# Fitting a nanobody to a bacteriocin immunity protein

How does a binder hold on to a surface that is partly greasy and partly polar? The site on this target, a bacteriocin immunity protein from Lewinellaceae (possibly one domain of it), poses that problem. Its helices display hydrophobic V14, M21, A55, I56 and L60 alongside the amides of Q10, N17 and Q18, while its loops add acidic D23 and aromatic F66. A binder has to cover the greasy parts without leaving polar groups stranded.

The target sequence: MSINEILQAQFLEVVENQLRMDDPAETRLTLERLEQAGYSRQDSKKMISACVAVAIADTLSSNEPFDEARYIKNLNRLPDLPE

The starting binder, a 126-residue nanobody: QVQLQESGGGLVMTGGSLRLSCAVSGRVSSIYFIAWFRQAPGKEREFVSGMSWFLNLIYSADSVKDRFTISRDKTKNTVYLQMNSLKPEDTAVYYCAAAIRLILDPDVRPSEFDYWGQGTQVTVSS

The predicted pose of the binder on its target:
Amino acid sequence: MSINEILQAQFLEVVENQLRMDDPAETRLTLERLEQAGYSRQDSKKMISACVAVAIADTLSSNEPFDEARYIKNLNRLPDLPE
Amino acid sequence: QVQLQESGGGLVMTGGSLRLSCAVSGRVSSIYFIAWFRQAPGKEREFVSGMSWFLNLIYSADSVKDRFTISRDKTKNTVYLQMNSLKPEDTAVYYCAAAIRLILDPDVRPSEFDYWGQGTQVTVSS
């Protein structure tokens, strides 16, 4: 398994953890919204995992405290790409 | 300037359960990752389970991932390790550790951690 495949699986697992814990609740709400808009559950989780990837990348590059508000904003922008 | 205090250790029979707690105080906002390590007599300190303070990124050592569960209480700044189906080989001093950087490598090493607790003894008898 490549390093990219390992990271992608880890980001999807983060999404699963958020859903299981309902934390943040916005992850569940986003999944529901995307499914109502016609996306499959699998594709919806992949889109959410892209928001996880961006949040992790920002954390690694900035040394700033985690910005939960920005994460939630990116969730609300789906299916548009996170910023 | 982060302080970590473990609690919940003790003596338990094989097959039993314990719940460890790690209370975090001080500059908690600087913490990205919290982990449990353990050290048995004559062995090196080894990673058990850890999680990011945000996003719920979780890693666990293969030897424990079906039996131990890490969690946190956001309101109490406390991380827990629920240990089920305990075995004599789980006997060790358990340490809580905190890192001021996010850890993405699941091969989690002690050198990545900036703050350490005093440790709590877990003894599993047969």

All structures and outcomes here are model predictions, and none has been tested experimentally. Residues are numbered sequentially along each chain, without an antibody numbering scheme.

At the start, the binder's CDR2 loop runs across the target, from F54 on target F66 to Y59 on target Q10. In CDR1, Y32 lies on target T59, and in CDR3, L102 and L104 cover target I56, T59 and L60. Framework residues R72 and K74 form salt bridges with target D23. A script chooses the edits, always in the binder, and each variant is compared with the parent sequence, meaning the best design so far.

1. Q: I34 in CDR1 has no steady target contact, while N56 in CDR2 rests on target M21 and hydrogen-bonds with target N17 and D23. Would I34->V with N56->K change binding?

A: Yes, predicted binding is stronger, and this variant becomes the parent sequence. K56 keeps the backbone bond to target N17, lies along N17, Q18 and M21, and forms a salt bridge with D23, while binder K74 loses its own. Binder M51 and Y32 also gain packing. Lysine's greasy stem and charged tip seem suited to this spot, but V34, though still out of contact, may contribute too.

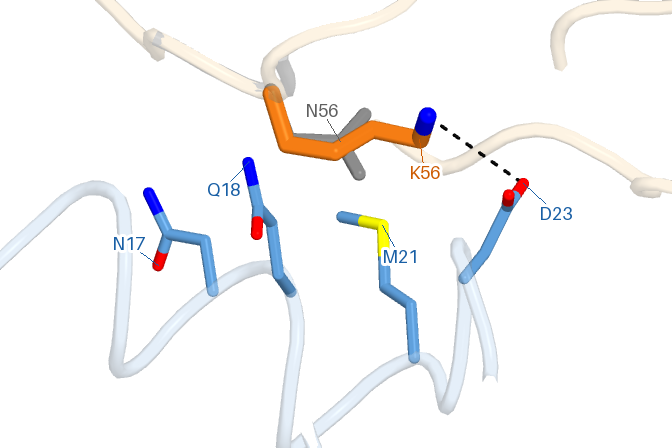
N56->K beside target N17, Q18, M21 and D23, with the old side chain gray, the new one orange and target residues blue. Dashes in these pictures mark polar contacts in a single prediction; some don't hold up in repeat predictions, and the text doesn't count them.

2. Q: K56 pairs with target D23, and Y59 only grazes target Q10. Is K56->E with Y59->S a help, a hindrance or neither?

A: A large hindrance, by prediction. No reliable bound structure emerges, so there are no new contacts to inspect. Glutamate would put a negative charge beside target D23, making repulsion a plausible cause, though the serine may share the blame.

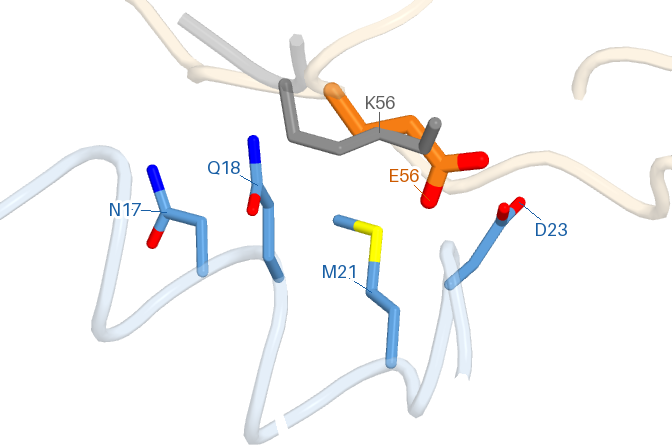
K56->E overlaid on the parent's pose, with target N17, Q18, M21 and D23.

3. Q: S29 in CDR1 brushes target P65 and F66. L55 in CDR2 nestles against target A55, F66 and Y71, with its backbone bonded to target Q18. Is the binder worse after S29->M and L55->P?

A: Yes, it is predicted to bind far worse, and its placement is uncertain. Proline is shorter than leucine and constrains the backbone, so it is a likelier culprit than the peripheral methionine.

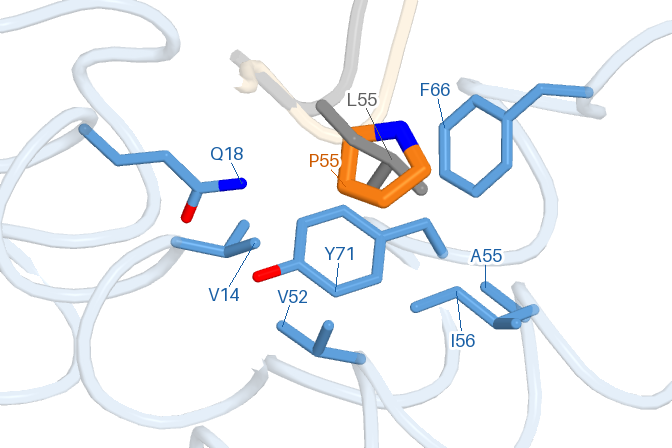
L55->P among target V14, Q18, A55, I56, F66 and Y71.

4. Q: L57 covers target V14, and Y59 sits lightly against target Q10. Is it true that L57->G with Y59->N binds more poorly?

A: Yes, much more poorly in the model, which cannot settle on a bound arrangement. Glycine removes the side chain covering target V14 and may loosen CDR2. The asparagine's effect cannot be separated from that.

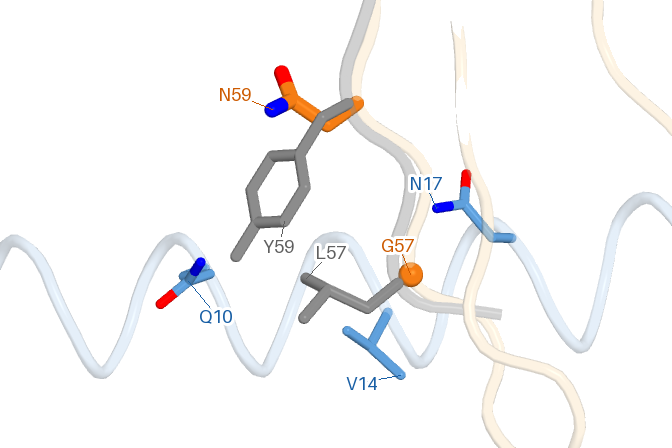
L57->G and Y59->N overlaid on the parent's pose, with target Q10, V14 and N17.

5. Q: F54 touches target P24, F66, E68 and Y71, and L55 shares the two aromatic partners. Is F54->E with L55->I worth pursuing?

A: No, expected binding drops sharply, leaving no trustworthy complex. Glutamate replaces a ring with an acid near target E68, and isoleucine branches closer to the backbone than leucine does. Either could spoil the fit.

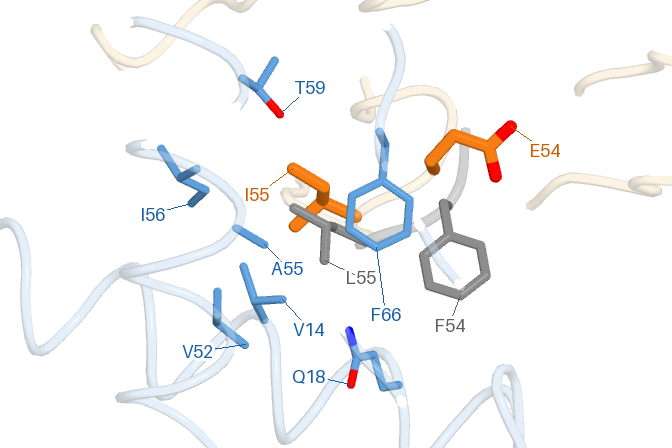
F54->E and L55->I, with target V14, Q18, A55, I56, T59 and F66.

6. Q: Y32 lies against target T59, P65 and F66 and hydrogen-bonds to the backbone of E64 and F66. L57 covers target V14. Would Y32->L with L57->V make any difference?

A: Yes, predicted binding is far weaker, with no dependable placement. Leucine has no polar tip to offer the target's backbone, and valine may fall short of target V14. Keeping a side chain hydrophobic is apparently not enough.

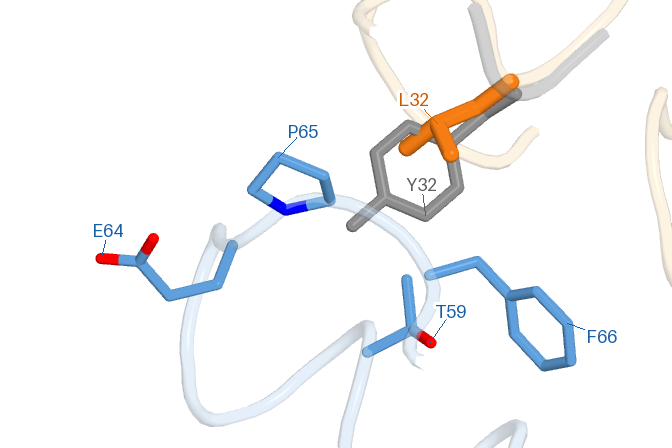
Y32->L beside target T59, E64, P65 and F66.

7. Q: What is the verdict on Y32->K alone, replacing the tyrosine that rests on target T59 and bonds to the loop at E64 and F66?

A: A help, according to the prediction, and the edit joins the parent sequence. K32 still lies on target T59 and P65 and bonds to the E64 backbone, although the F66 contacts go. Binder S29 now packs against target P65. The ring is dispensable here; what probably matters is a long side chain ending in a hydrogen-bond donor, and positive charge may suit this acidic target.

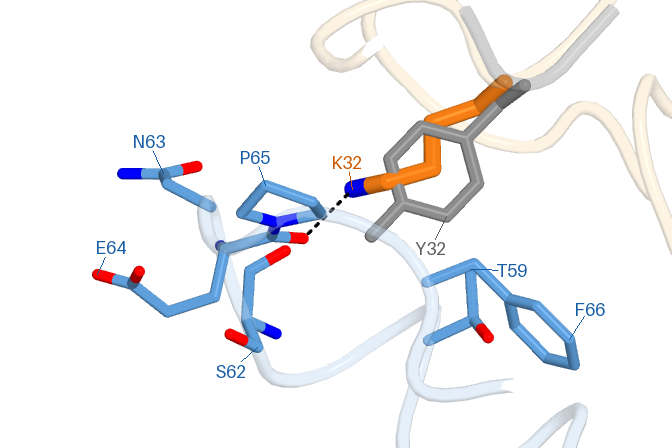
Y32->K with target T59 and the loop from S62 to F66.

8. Q: F54 rests on target F66, while R101 in CDR3 makes no lasting target contact. Does F54->L with R101->Y make a worse binder?

A: Yes, a far worse one in the model, with no convincing docked structure. Leucine may be a poor substitute for ring-against-ring packing. R101 could also matter indirectly, through loop shape or overall charge.

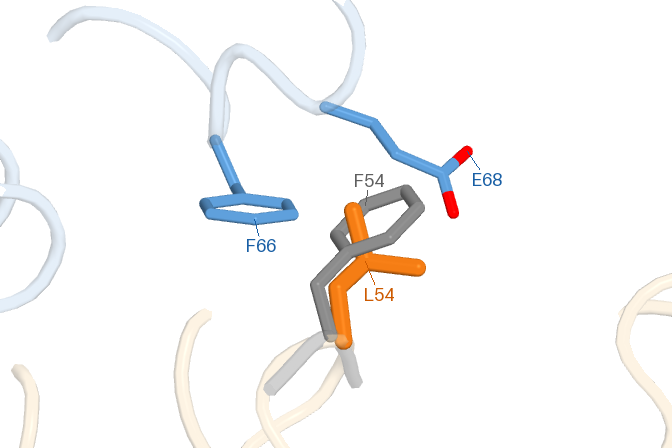
F54->L near target F66 and E68.

9. Q: Take the same two residues, F54 on target F66 and the noncontacting R101. Is it fair to suspect that F54->Y with R101->L binds more poorly?

A: Yes, predicted binding is plainly weaker. Y54 still meets target F66, L101 stays out of contact, and binder K74 gains a salt bridge with target E68. These contacts do not explain the loss, which could come from the added hydroxyl or the missing arginine.

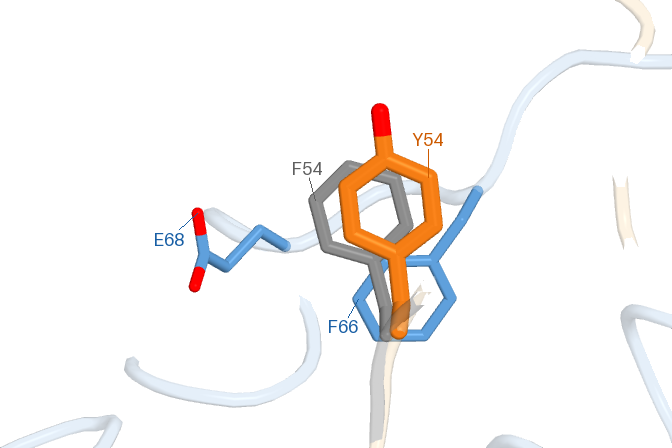
F54->Y near target F66 and E68.

10. Q: In the current parent sequence, Y59 hydrogen-bonds to target Q10. Is Y59->H worth pursuing?

A: Yes, it is predicted to bind better and is carried forward. H59 itself hardly reaches target Q10. Instead, binder L104 packs against Q10 and bonds to it through its backbone, giving up target L60. The smaller ring may make room for CDR3, so the benefit seems to come through a neighbor.

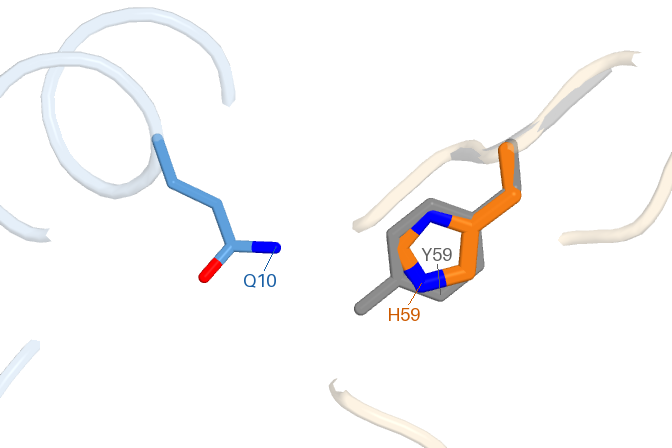
Y59->H beside target Q10.

11. Q: L55 sits against target A55, F66 and Y71 and bonds to target Q18. Would L55->P on its own alter binding?

A: Yes, computed binding is much weaker. P55 keeps the backbone bond to target Q18 but touches V14 and I56 in place of leucine's three partners. Extra packing by binder F54 does not compensate. Leucine's reach into that hydrophobic pocket appears important, and proline alone could account for the loss in variant 3.

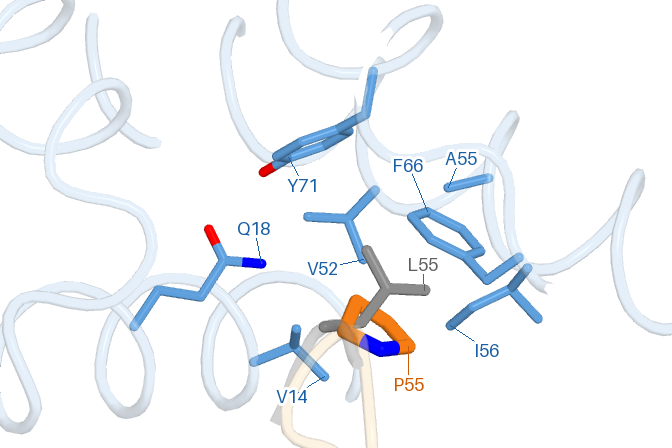
L55->P with target V14, Q18, A55, I56, F66 and Y71.

12. Q: L55 occupies the pocket at target A55, F66 and Y71, and L57 touches target Q10 and V14. Does L55->Y with L57->I help, hinder or do neither?

A: It is predicted to hinder badly. Y55 hydrogen-bonds to target T59 and the A55 backbone but loses Y71, while I57 trades target Q10 for I56. Binder K32 loses its hold on target E64 and P65. The bulkier ring may push the interface out of register despite its new bonds, though isoleucine could contribute.

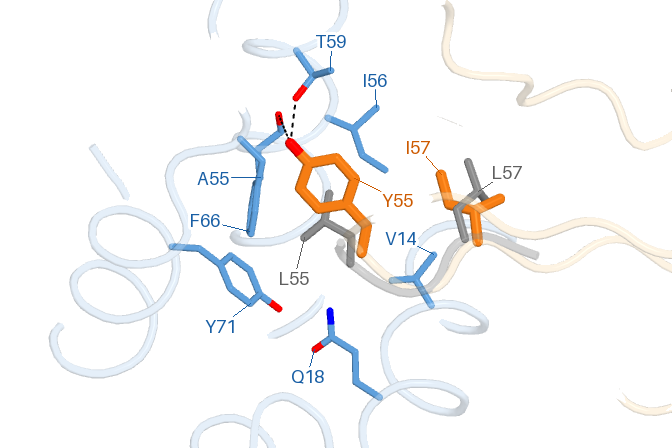
L55->Y and L57->I, with target V14, Q18, A55, I56, T59, F66 and Y71.

13. Q: S29 just skims target P65. Is the binder any worse after S29->E?

A: No, predicted binding is about the same, and the parent sequence stays. E29 also only skims target P65. At this edge, its charge can probably remain in water.

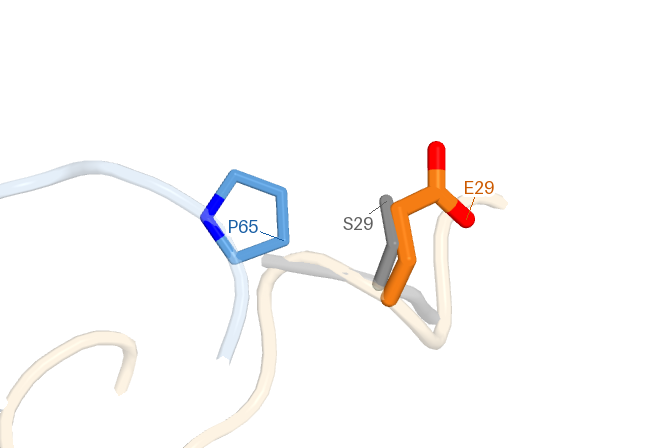
S29->E near target P65.

14. Q: L57 lies against target Q10 and V14. Is it true that L57->D weakens binding?

A: Yes, the prediction is clearly weaker. D57 still touches target V14, but both it and binder L104 lose target Q10, while binder F54 gains packing. A short, charged side chain is probably a poor cover for valine, since it sheds water without finding a polar partner.

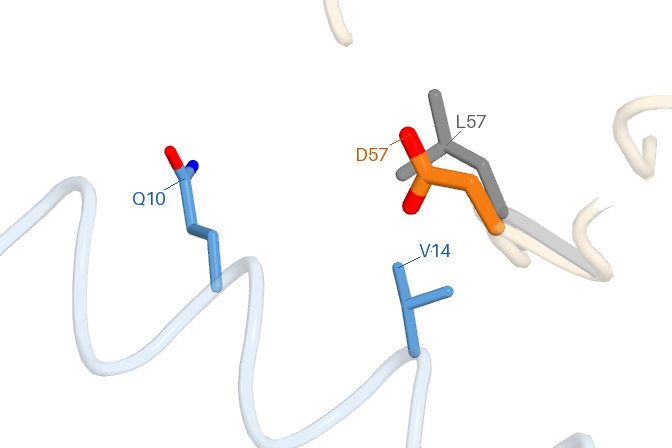
L57->D beside target Q10 and V14.

15. Q: K56 spans target N17, Q18 and M21 and pairs with D23. Is the reversion K56->N worth pursuing?

A: Not for predicted binding, which is essentially unchanged, so lysine stays. N56 keeps target N17 and M21 and bonds to the D23 backbone, while binder R72 supplies a salt bridge to D23. The two arrangements seem interchangeable, which cautions against crediting lysine alone for the gain in variant 1.

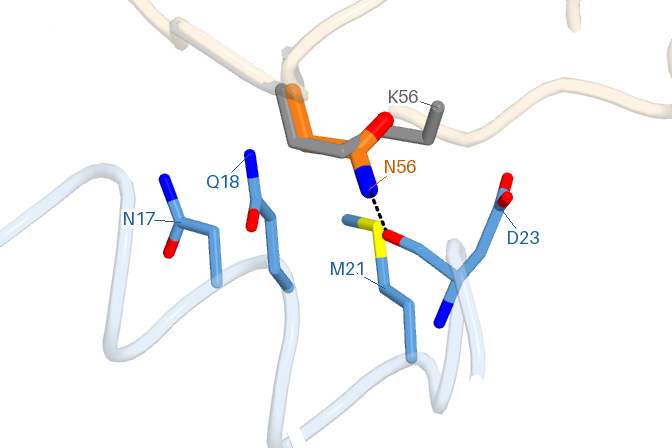
K56->N with target N17, Q18, M21 and D23.

16. Q: S29 grazes target P65, and K56 forms its salt bridge with target D23. Would S29->N with K56->N shift binding?

A: No, modelled binding is essentially no different, and neither edit is kept. N29 remains peripheral, N56 bonds to the target D23 backbone, and binder R72 again pairs with D23. That substitute salt bridge probably offsets the lost lysine.

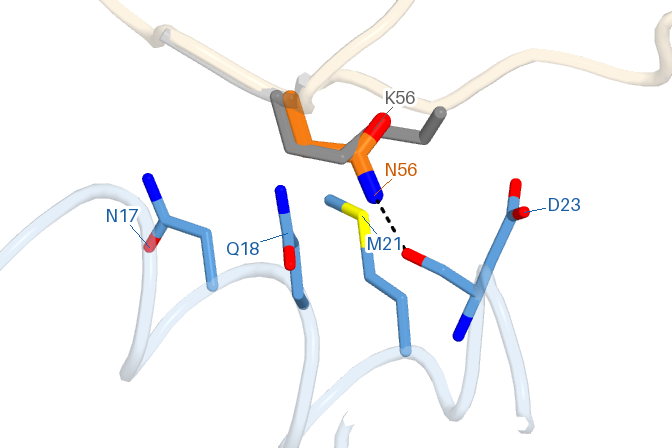
K56->N beside target N17, Q18, M21 and D23.

17. Q: What about S29->R, which replaces the serine at the fringe of target P65: help, hindrance or neither?

A: Neither, by prediction, so serine stays. R29 does pack against target P65, but this exposed contact seems to be worth little. Acidic, neutral and basic side chains all fare alike here.

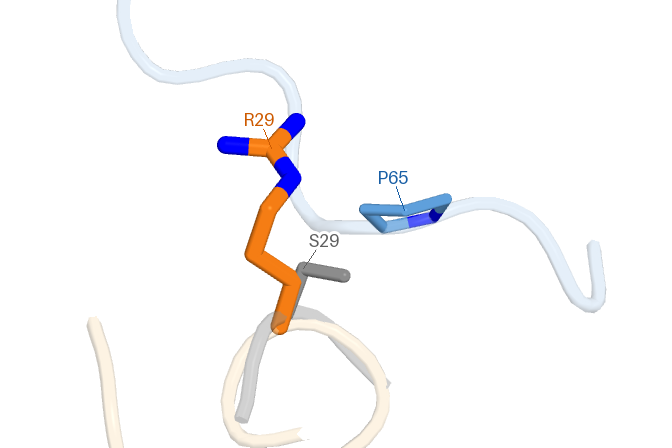
S29->R near target P65.

18. Q: L55 contacts target A55, F66 and Y71, while L104 lies on target Q10 and I56. Is the binder worse after L55->F and L104->T?

A: Yes, it is expected to bind worse. Like tyrosine before it, F55 gains target I56 and T59 but loses Y71. T104 keeps the backbone bond to target Q10 but swaps its Q10 and I56 packing for L60. An oversized ring, reduced hydrophobic cover or both could be responsible.

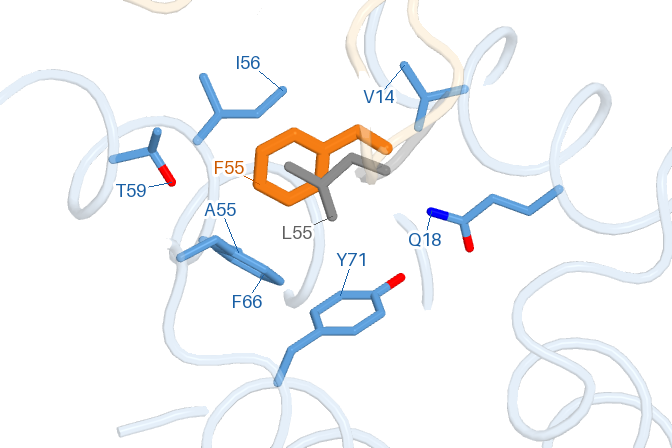
L55->F among target V14, Q18, A55, I56, T59, F66 and Y71.

19. Q: K56 pairs with target D23, and L57 covers target Q10 and V14. Is it true that K56->L with L57->A binds more poorly?

A: Yes, far more poorly by prediction. L56 lies against target N17, M21 and D23 with no polar side-chain bond, although binder R72 pairs with D23. A57 scarcely reaches target V14, and binder L104 loses its packing on target Q10. Exposing V14 and placing a greasy group against D23 are both plausible costs.

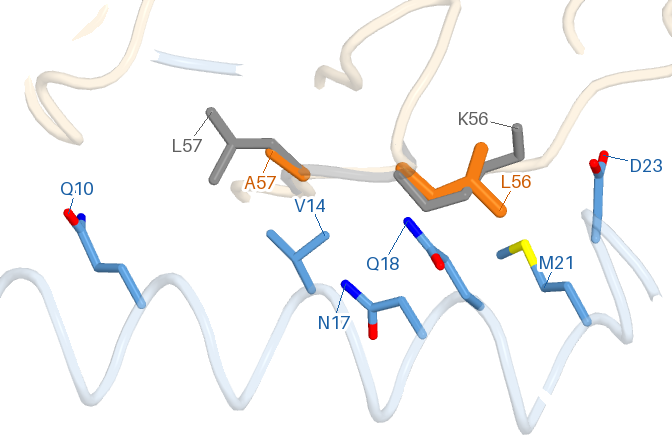
K56->L and L57->A, with target Q10, V14, N17, Q18, M21 and D23.

The best design overall is variant 10, which carries Y32->K, I34->V, N56->K and Y59->H. It is predicted to bind far better than the starting nanobody, with a confidently modelled interface.

Its sequence: QVQLQESGGGLVMTGGSLRLSCAVSGRVSSIKFVAWFRQAPGKEREFVSGMSWFLKLIHSADSVKDRFTISRDKTKNTVYLQMNSLKPEDTAVYYCAAAIRLILDPDVRPSEFDYWGQGTQVTVSS

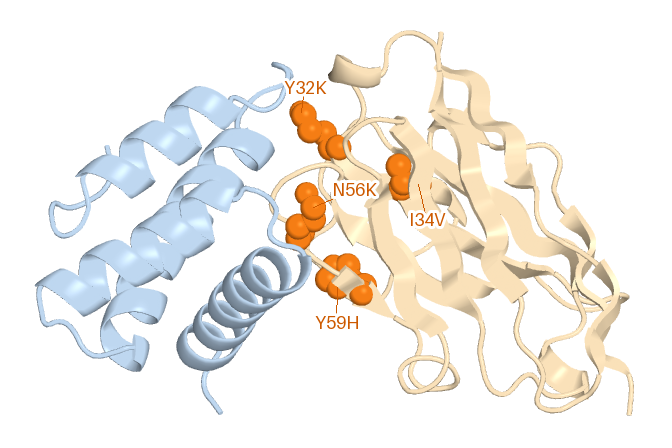
The final complex, with the target pale blue, the binder pale orange and side chains that differ from the start as orange spheres.

So what does this target want? The predictions favor a closely fitted hydrophobic core in CDR2, with F54 on target F66, L55 against target A55, F66 and Y71, and L57 over target V14. Every variant that changes one of these fares worse, although only L55->P and L57->D are tested alone. In CDR3, L102 and L104 extend the hydrophobic cover over target I56 and its neighbors.

Around that core, the predictions favor polar side chains that find partners. Binder position 32 does best with lysine reaching the target E64 backbone. Position 56 accepts lysine or asparagine, with a positive residue somewhere on the binder pairing with target D23. Histidine at 59 appears to let L104 engage target Q10, and position 29 is tolerant.

The predictions argue against proline at binder position 55 and aspartate at 57. With less certainty, because the edits come in pairs, they also disfavor aromatic rings at 55, small residues at 57, and acids at 54 or 56, which face the target's own E68 and D23.